# Designing a minibinder against a RimI-like acetylase

The target is a ribosomal protein S18 acetylase RimI-like enzyme from Actinomycetes, with the sequence: MSSRVTPATGGGSHPAFTIREAREDDWARIWPIVHDVVTARDTFTYDPAMSEDDARRMWLLPAPARVVVAADGDLVLGTANMYANRPGPGDHIASGSLMVAGQTRGLGVGRALVTDMIAWARREGFAAIQFNAVADSNRSAIHLYESLGFVTLGIAPGAFRHPTEGNVGLRIMWLGL

The starting design was a 71-residue minibinder: GMTVDQLLKMADPAFIMSRSELRQAEDTPDSDPIVRDGYRAQARFEFNRAMEYLFEAFLQYQRDLRDGRVR

The binding site consisted mostly of loops. In the starting complex, the binder's first helix ran from the target loop at Leu61 to Ala65, past helical residues Asp54, Arg57 and Met58, to Thr45, Tyr46 and Asp47. The binder's connecting loop and second helix met the target around Arg161, and that helix continued past Leu170 and Asn132 to Arg86, Pro87 and Gly88.

All structures and outcomes described here were computed, with the effect of each substitution inferred from a predicted complex rather than measured.

## Step 1: Arg19Asn

Arg19, in the binder's first helix, lay close to the like charge of target Arg57. Replacing it with asparagine was predicted to be tolerated, with no clear gain. Asn19 made no steady contact with the target, and binder Phe45 lost its packing against target Asn132. Any repulsion between the arginines may have been minor, since an exposed arginine can often turn away. The starting design was retained.

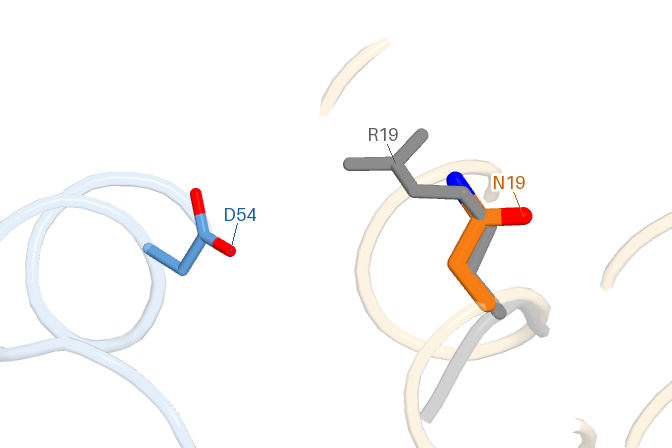
Arg19Asn near target Asp54, with the old side chain in gray, the new one in orange and target residues in blue. The close-ups each come from a single predicted structure, whose polar contacts are dashed; only those that persist from model to model count as bonds in the text.

## Step 2: Tyr39Trp

Tyr39, in the binder's second helix, packed against target Thr45. With tryptophan in its place, predicted binding was weaker, and the substitution was dropped. The complex could not be modelled with confidence, so the new contacts are unknown. The larger indole ring may have been difficult to accommodate.

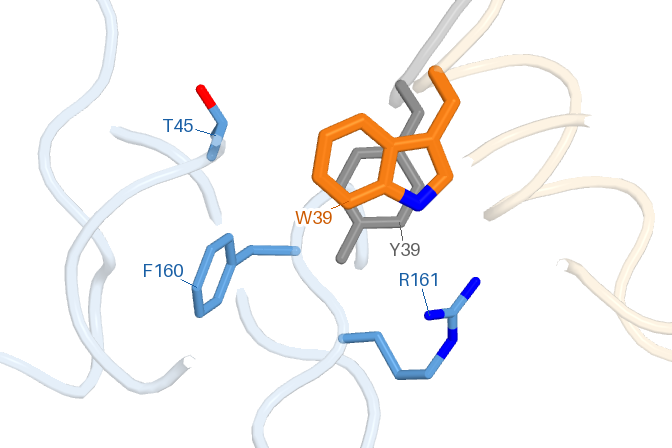
Tyr39Trp with target Thr45, Phe160 and Arg161.

## Step 3: Asp32Leu

Asp32, in the binder's connecting loop, formed a salt bridge with target Arg161. Leucine left predicted affinity about the same and was not adopted. Leu32 packed against the same arginine, whose side chain offers a hydrocarbon stretch as well as a charged tip. Nonpolar contact may therefore have compensated for the lost ion pair.

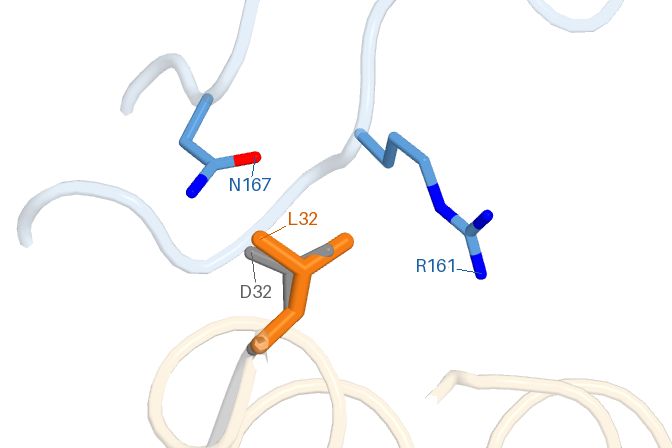
Asp32Leu with target Arg161 and Asn167.

## Step 4: Tyr53Met

Binder Tyr53 rested on target Pro87 from the second helix. A change to methionine was expected to make little difference, so tyrosine stayed. Met53 also packed on Pro87, although binder Glu56 lost contact with target Gly88. The proline ring apparently accepted a flexible nonpolar partner about as well as an aromatic one.

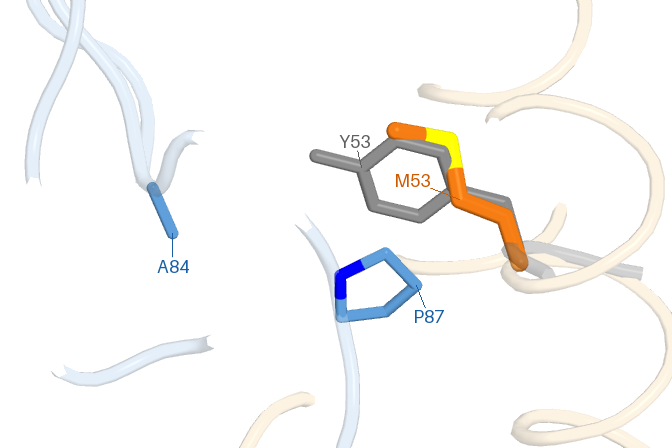
Tyr53Met with target Ala84 and Pro87.

## Step 5: Asp12Tyr

Asp12, in the binder's first helix, formed a salt bridge with target Arg57. Substituting tyrosine was predicted to be damaging, and aspartate was kept. No reliable binding geometry emerged. A bulky, neutral ring could not reproduce the close pairing of a short acidic side chain with arginine, which may account for the loss.

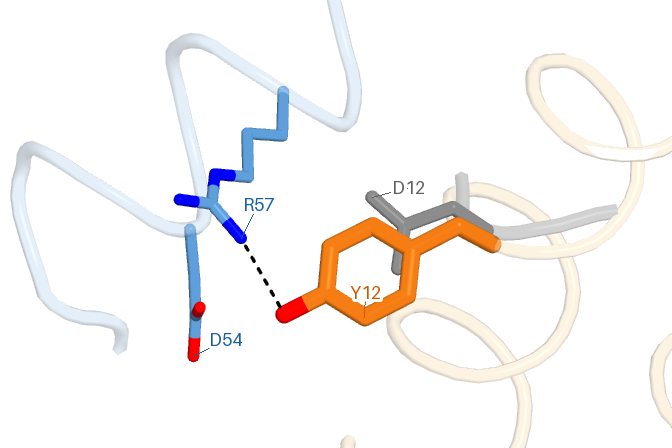
Asp12Tyr with target Asp54 and Arg57.

## Step 6: Gln24Glu/Asp32Pro/Arg49Lys

Three binder residues changed together. Gln24 had packed on target Tyr46 and Asp47, Asp32 had paired with Arg161, and Arg49 had only grazed the target stretch from Tyr83 to Pro87. Predicted affinity was lower for the combination, which was discarded.

The modelled arrangement was too uncertain to interpret. Glu24 may have brought a negative charge too near target Asp47, or Pro32 may have constrained the binder's loop, but no single substitution could be blamed.

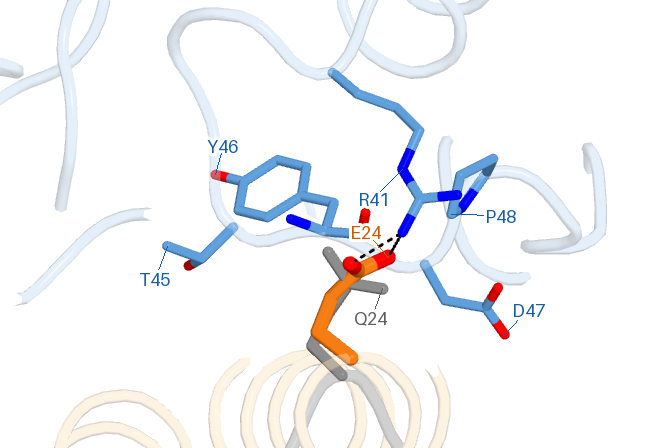
Gln24Glu, one of this step's substitutions, with target Thr45, Tyr46 and Asp47.

## Step 7: Asp12Glu

Binder Asp12, the salt-bridge partner of target Arg57, was next lengthened by one methylene group to glutamate. Predicted binding was far weaker, and Asp12 again remained. There was no dependable model of the new contacts. Because the charge was preserved, charge alone could not explain the preference for aspartate. Taken with the tyrosine result, this suggested that the position depended on aspartate's short reach or particular geometry.

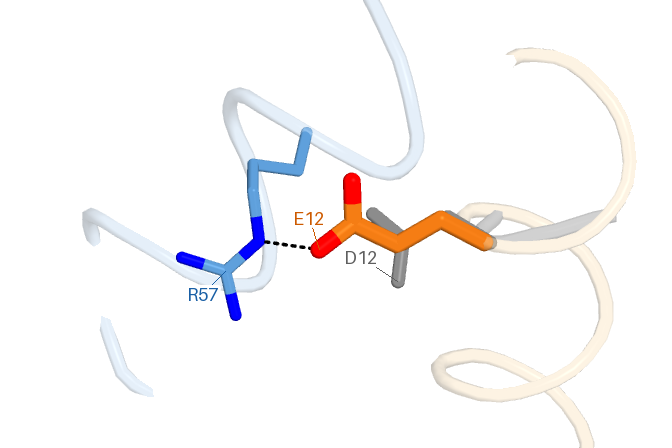
Asp12Glu with target Arg57.

## Step 8: Met10Tyr/Glu21Ser/Glu56Trp

In the binder, Met10 packed on target Pro62 and Ala65, Glu21 packed against and hydrogen-bonded to Thr45, and Glu56 lay on Pro87 and Gly88. Changing them to tyrosine, serine and tryptophan, respectively, was expected to hurt, and the set was not kept.

The prediction did not settle on a trustworthy complex. Tyr10 might have crowded its site, or Ser21 might have been too short to reach target Thr45. With three separate patches altered, the result gave no verdict on any one substitution.

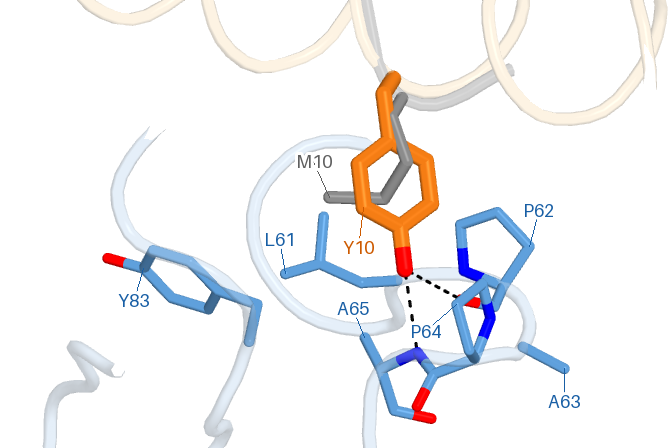
Met10Tyr, one of this step's substitutions, with target Leu61 to Ala65 and Tyr83.

## Step 9: Glu21Arg

Binder Glu21, which packed on and hydrogen-bonded to target Thr45, was replaced by arginine alone. This charge reversal lowered predicted affinity and was set aside.

Arg21 still packed on Thr45 and hydrogen-bonded to both its side chain and its backbone. Elsewhere, binder Gln6, Gln24 and Phe45 gained contacts with target Ala63, Thr45 and Arg86, respectively, while binder Pro13, Ile34 and Tyr39 lost theirs with Met58, Gly158 and Thr45. The longer side chain may have shifted the binder, gaining a local hydrogen bond at the expense of packing across the site.

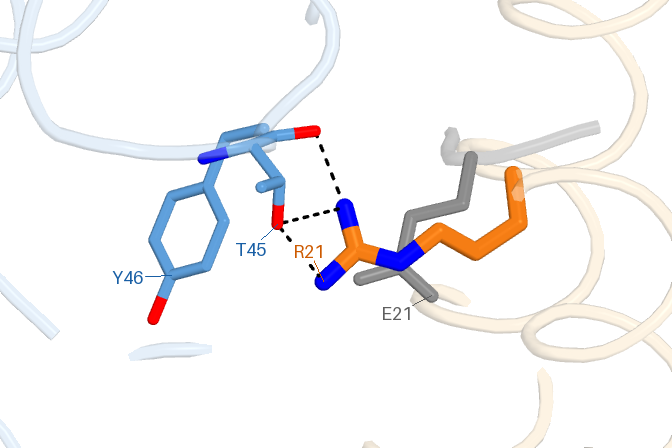
Glu21Arg with target Thr45 and Tyr46.

## Step 10: Ile16Gln

Binder Ile16 packed against Asp54 and Arg57 on the target helix. Glutamine at this position gave weaker predicted binding, so isoleucine was retained. The variant could not be placed confidently on the target. Although both partners are charged, isoleucine probably covered their nonpolar portions, a role less suited to a flexible, polar amide.

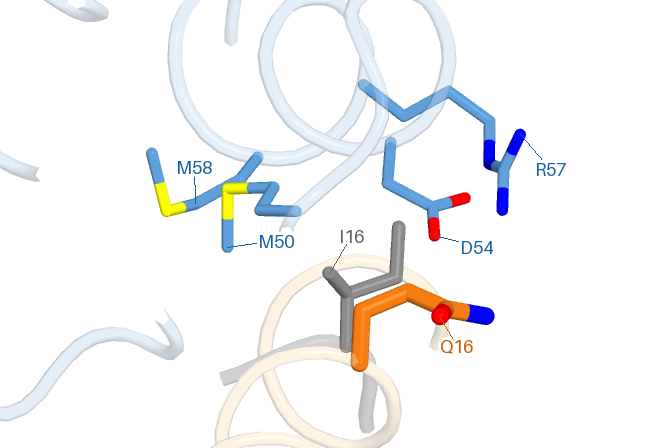
Ile16Gln with target Met50, Asp54, Arg57 and Met58.

## Step 11: Ser20Pro/Ile34Tyr/Glu56Lys

Binder Ser20 hydrogen-bonded to the backbone of target Asp47, Ile34 packed on Gly158, and Glu56 contacted Pro87 and Gly88. Their joint replacement by proline, tyrosine and lysine was predicted to be severely damaging and was not carried forward.

No convincing complex was obtained. Pro20 was a plausible cause, because proline lacks serine's hydroxyl and disrupts backbone hydrogen bonding within a helix. Its effect could not, however, be separated from those of Tyr34 and Lys56.

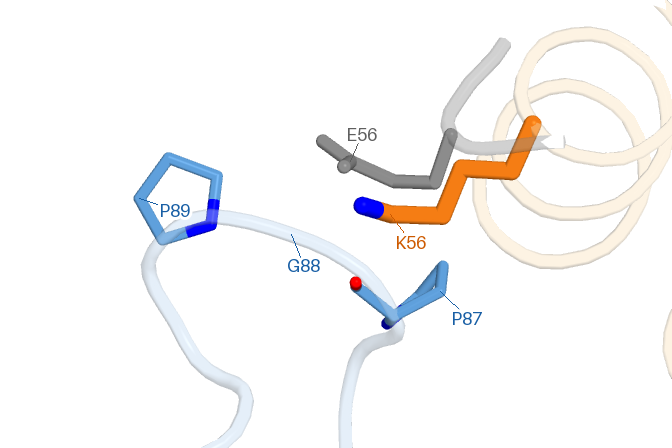
Glu56Lys, one of this step's substitutions, with target Pro87, Gly88 and Pro89.

## Step 12: Val35Ala

Val35, in the binder's second helix, packed on target Arg161 and Asn167. Shortening it to alanine was predicted to be advantageous, and this variant became the best design so far.

Ala35 kept only the contact with Arg161. One helical turn away, however, binder Tyr39 now packed on target Phe160 and Arg161 and hydrogen-bonded to the Arg161 backbone. Removing valine's branches probably let the helix settle closer to this loop, so that a smaller residue improved the fit of its neighbor.

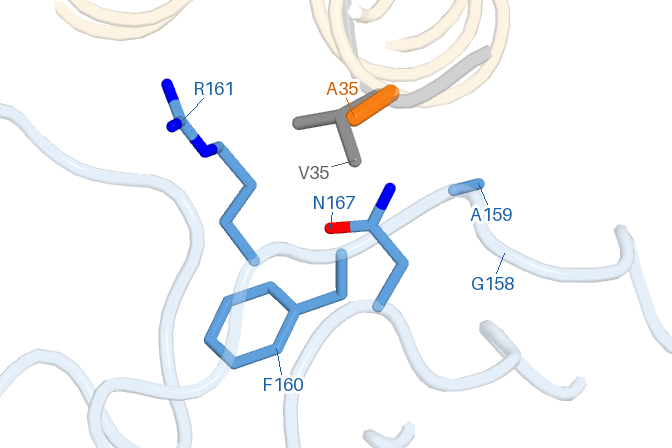
Val35Ala with target Gly158 to Arg161 and Asn167.

## Step 13: Tyr39Asp

In the Ala35 design, binder Tyr39 packed on target Thr45, Phe160 and Arg161 and hydrogen-bonded to the Arg161 backbone. Exchanging it for aspartate made predicted affinity much lower, and tyrosine stayed.

The resulting structure was too uncertain to show contacts. Despite the nearby positive charge, aspartate presumably could neither fill the ring's space nor reach the backbone. Since tryptophan had also fared poorly, the position appeared to favor tyrosine's particular size and hydroxyl group.

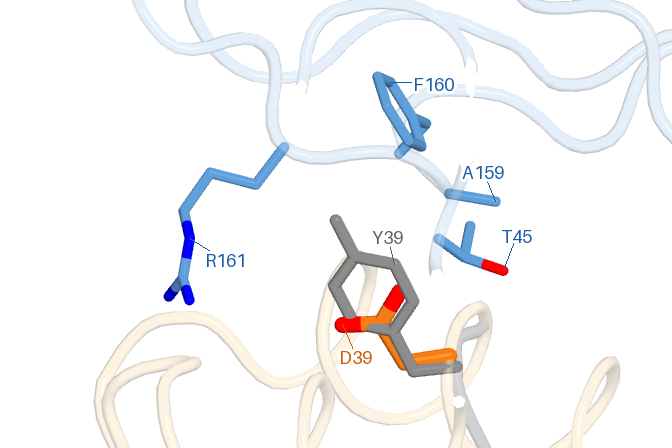
Tyr39Asp with target Thr45, Ala159, Phe160 and Arg161.

## Step 14: Pro13Ala

Pro13, in the binder's first helix, packed on target Met58 and Leu61. Alanine was expected to help here, and it joined Ala35 in the best design so far.

Ala13 touched only Met58. Binder Gln6 traded its packing on target Pro64 for a hydrogen bond to the Ala63 backbone, and the backbone of binder Asp27 gained a hydrogen bond to target Arg161. Meanwhile, binder Asp32 lost its salt bridge and Glu56 its packing on target Pro87. Alanine is small and restores the backbone NH that proline lacks, so it may have allowed a more regular, better-seated helix.

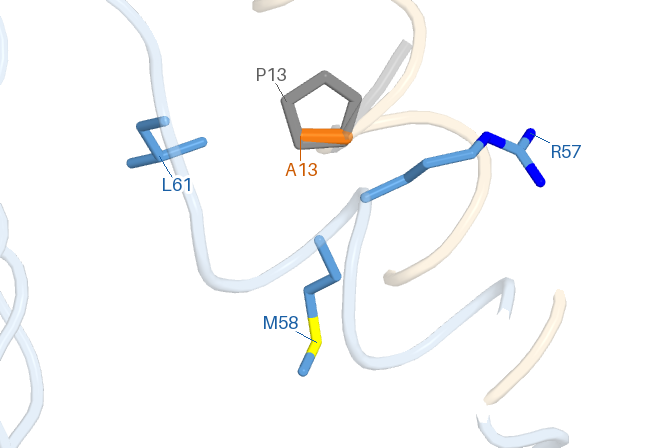
Pro13Ala with target Arg57, Met58 and Leu61.

## Step 15: Ala13Arg

The binder's new Ala13, resting on target Met58, was changed to arginine. Predicted binding became much weaker, and alanine was kept.

Arg13 packed on target Met58, Leu61 and Tyr83 and hydrogen-bonded to Tyr83 and the Met58 backbone, while binder Glu56 regained Pro87. Along the first helix, however, binder Met10, Ile16 and Glu21 lost packing on target Pro62, Met58 and Tyr46, respectively. The long side chain probably wedged the helix out of position and placed a charge in a largely nonpolar patch.

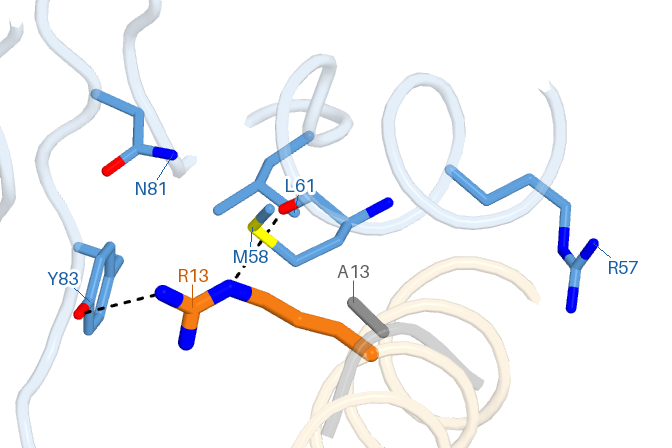
Ala13Arg with target Arg57, Met58, Leu61, Asn81 and Tyr83.

## Step 16: Arg23Lys

Binder Arg23 packed against target Asp47. Lysine was predicted to be tolerated but offered no clear advantage, so arginine remained. Lys23 made the same contact, suggesting that either long, positively charged side chain suited this position beside the aspartate.

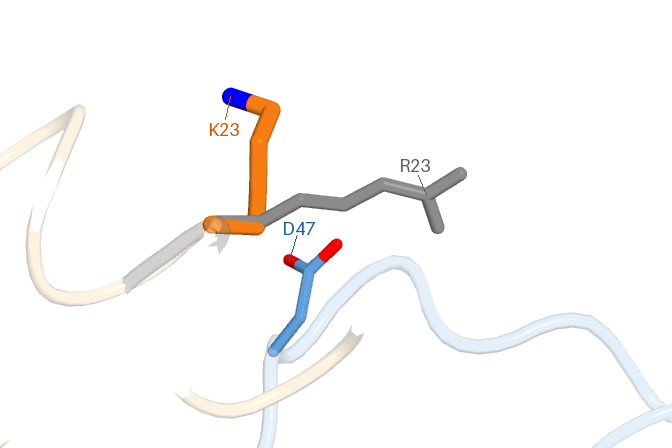
Arg23Lys with target Asp47.

## Step 17: Gln24Val/Asp27Lys/Glu56Trp

Binder Gln24 packed on target Tyr46 and Asp47. Asp27 lay near the like charge of Asp47 and hydrogen-bonded through its backbone to Arg161, while Glu56 now made only marginal contact with Pro87 and Gly88. With valine, lysine and tryptophan at these positions, predicted affinity was higher, and all three entered the best design so far.

Val24 preserved the packing on Tyr46 and Asp47, Lys27 formed a salt bridge with Asp47, and Trp56 packed on Pro87 and Gly88. Binder Asp32 also recovered its salt bridge to target Arg161. Turning repulsion into attraction and laying a broad ring on a proline-glycine surface were both plausible benefits, but the gain could be assigned only to the set. Trp56 had also appeared in the unfavorable combination of step 8, illustrating how little a group's outcome reveals about one member.

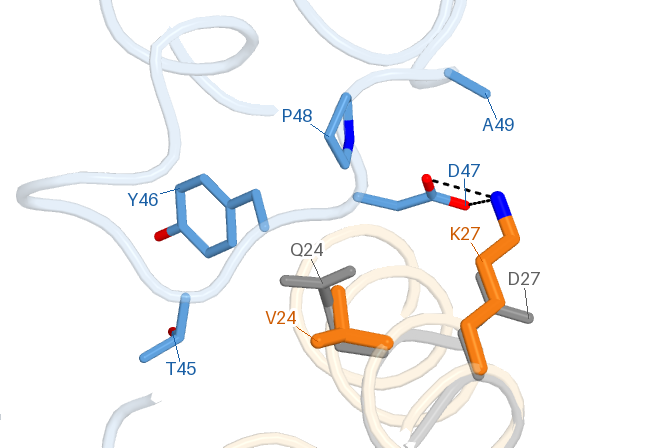
Gln24Val and Asp27Lys, two of this step's substitutions, with target Thr45 to Ala49.

## Step 18: Ala35His

Binder Ala35, which packed on target Arg161, was replaced by histidine. The substitution was expected to hurt greatly and was rejected.

His35 packed on target Phe160, Arg161 and Asn167 and hydrogen-bonded to Asn167 and to the side chain and backbone of Arg161. Yet binder Pro29 lost its packing on Arg161, Asp32 its hydrogen bond to Asn167, and Ser20 its packing on target Tyr46. The ring probably displaced its neighbors, consistent with the earlier advantage of alanine over valine.

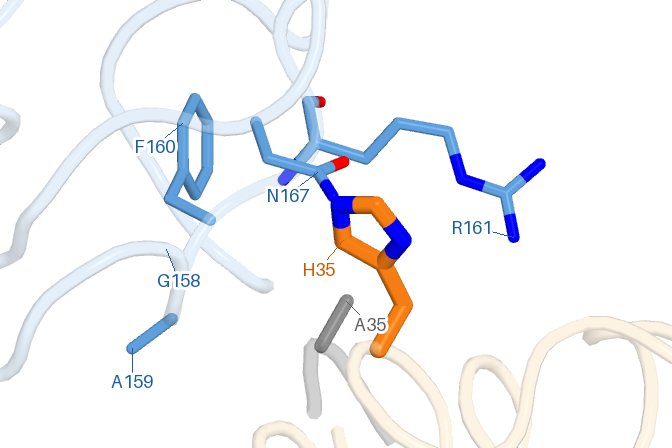
Ala35His with target Gly158 to Arg161 and Asn167.

## The final design

The best design overall came from step 17 and carried Pro13Ala/Gln24Val/Asp27Lys/Val35Ala/Glu56Trp. Its interface was modelled with confidence, and its predicted binding was far stronger than that of the starting design.

Its sequence was: GMTVDQLLKMADAAFIMSRSELRVAEKTPDSDPIARDGYRAQARFEFNRAMEYLFWAFLQYQRDLRDGRVR

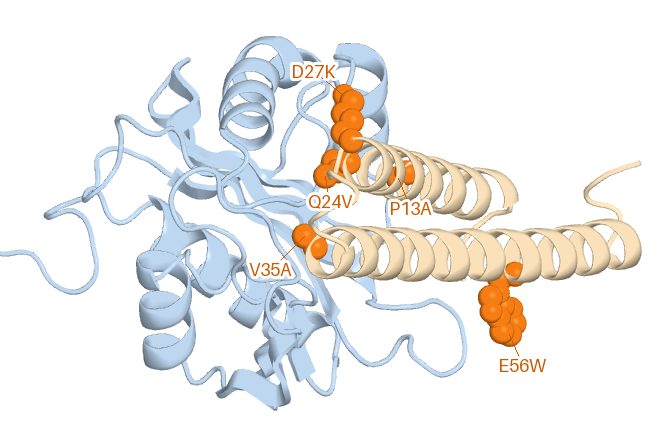
The final complex, with the target in pale blue, the binder in pale orange and side chains that differ from the start as orange spheres.

## What the predictions favor for this target

Along the binder's first helix, the predictions favored a short acid at position 12 against target Arg57, alanine at 13 against Met58, and nonpolar isoleucine at 16 over Asp54, Arg57 and Met58. Glutamate was preferred to arginine at 21, beside target Thr45. Around target Tyr46 and Asp47, the best design used Ser20, Arg23, Val24 and Lys27, although none was individually shown to be necessary.

On the second helix, the predictions favored alanine at 35, apparently leaving room for Tyr39 to pack on target Phe160 and Arg161 and bond to the backbone there. Tyr53 and Trp56 covered the target's Pro87 region, with tryptophan supported only as part of a combination. Binder positions 19, 23, 32 and 53 each tolerated an alternative.

The predictions argued against bulky side chains at binder positions 13 and 35, even when these made extra hydrogen bonds, and against replacing Asp12, Ile16 or Tyr39, even with residues as similar as glutamate at 12 or tryptophan at 39. Overall, they favored side chains that let both helices sit closely on the target over those that gained local contacts at their neighbors' expense.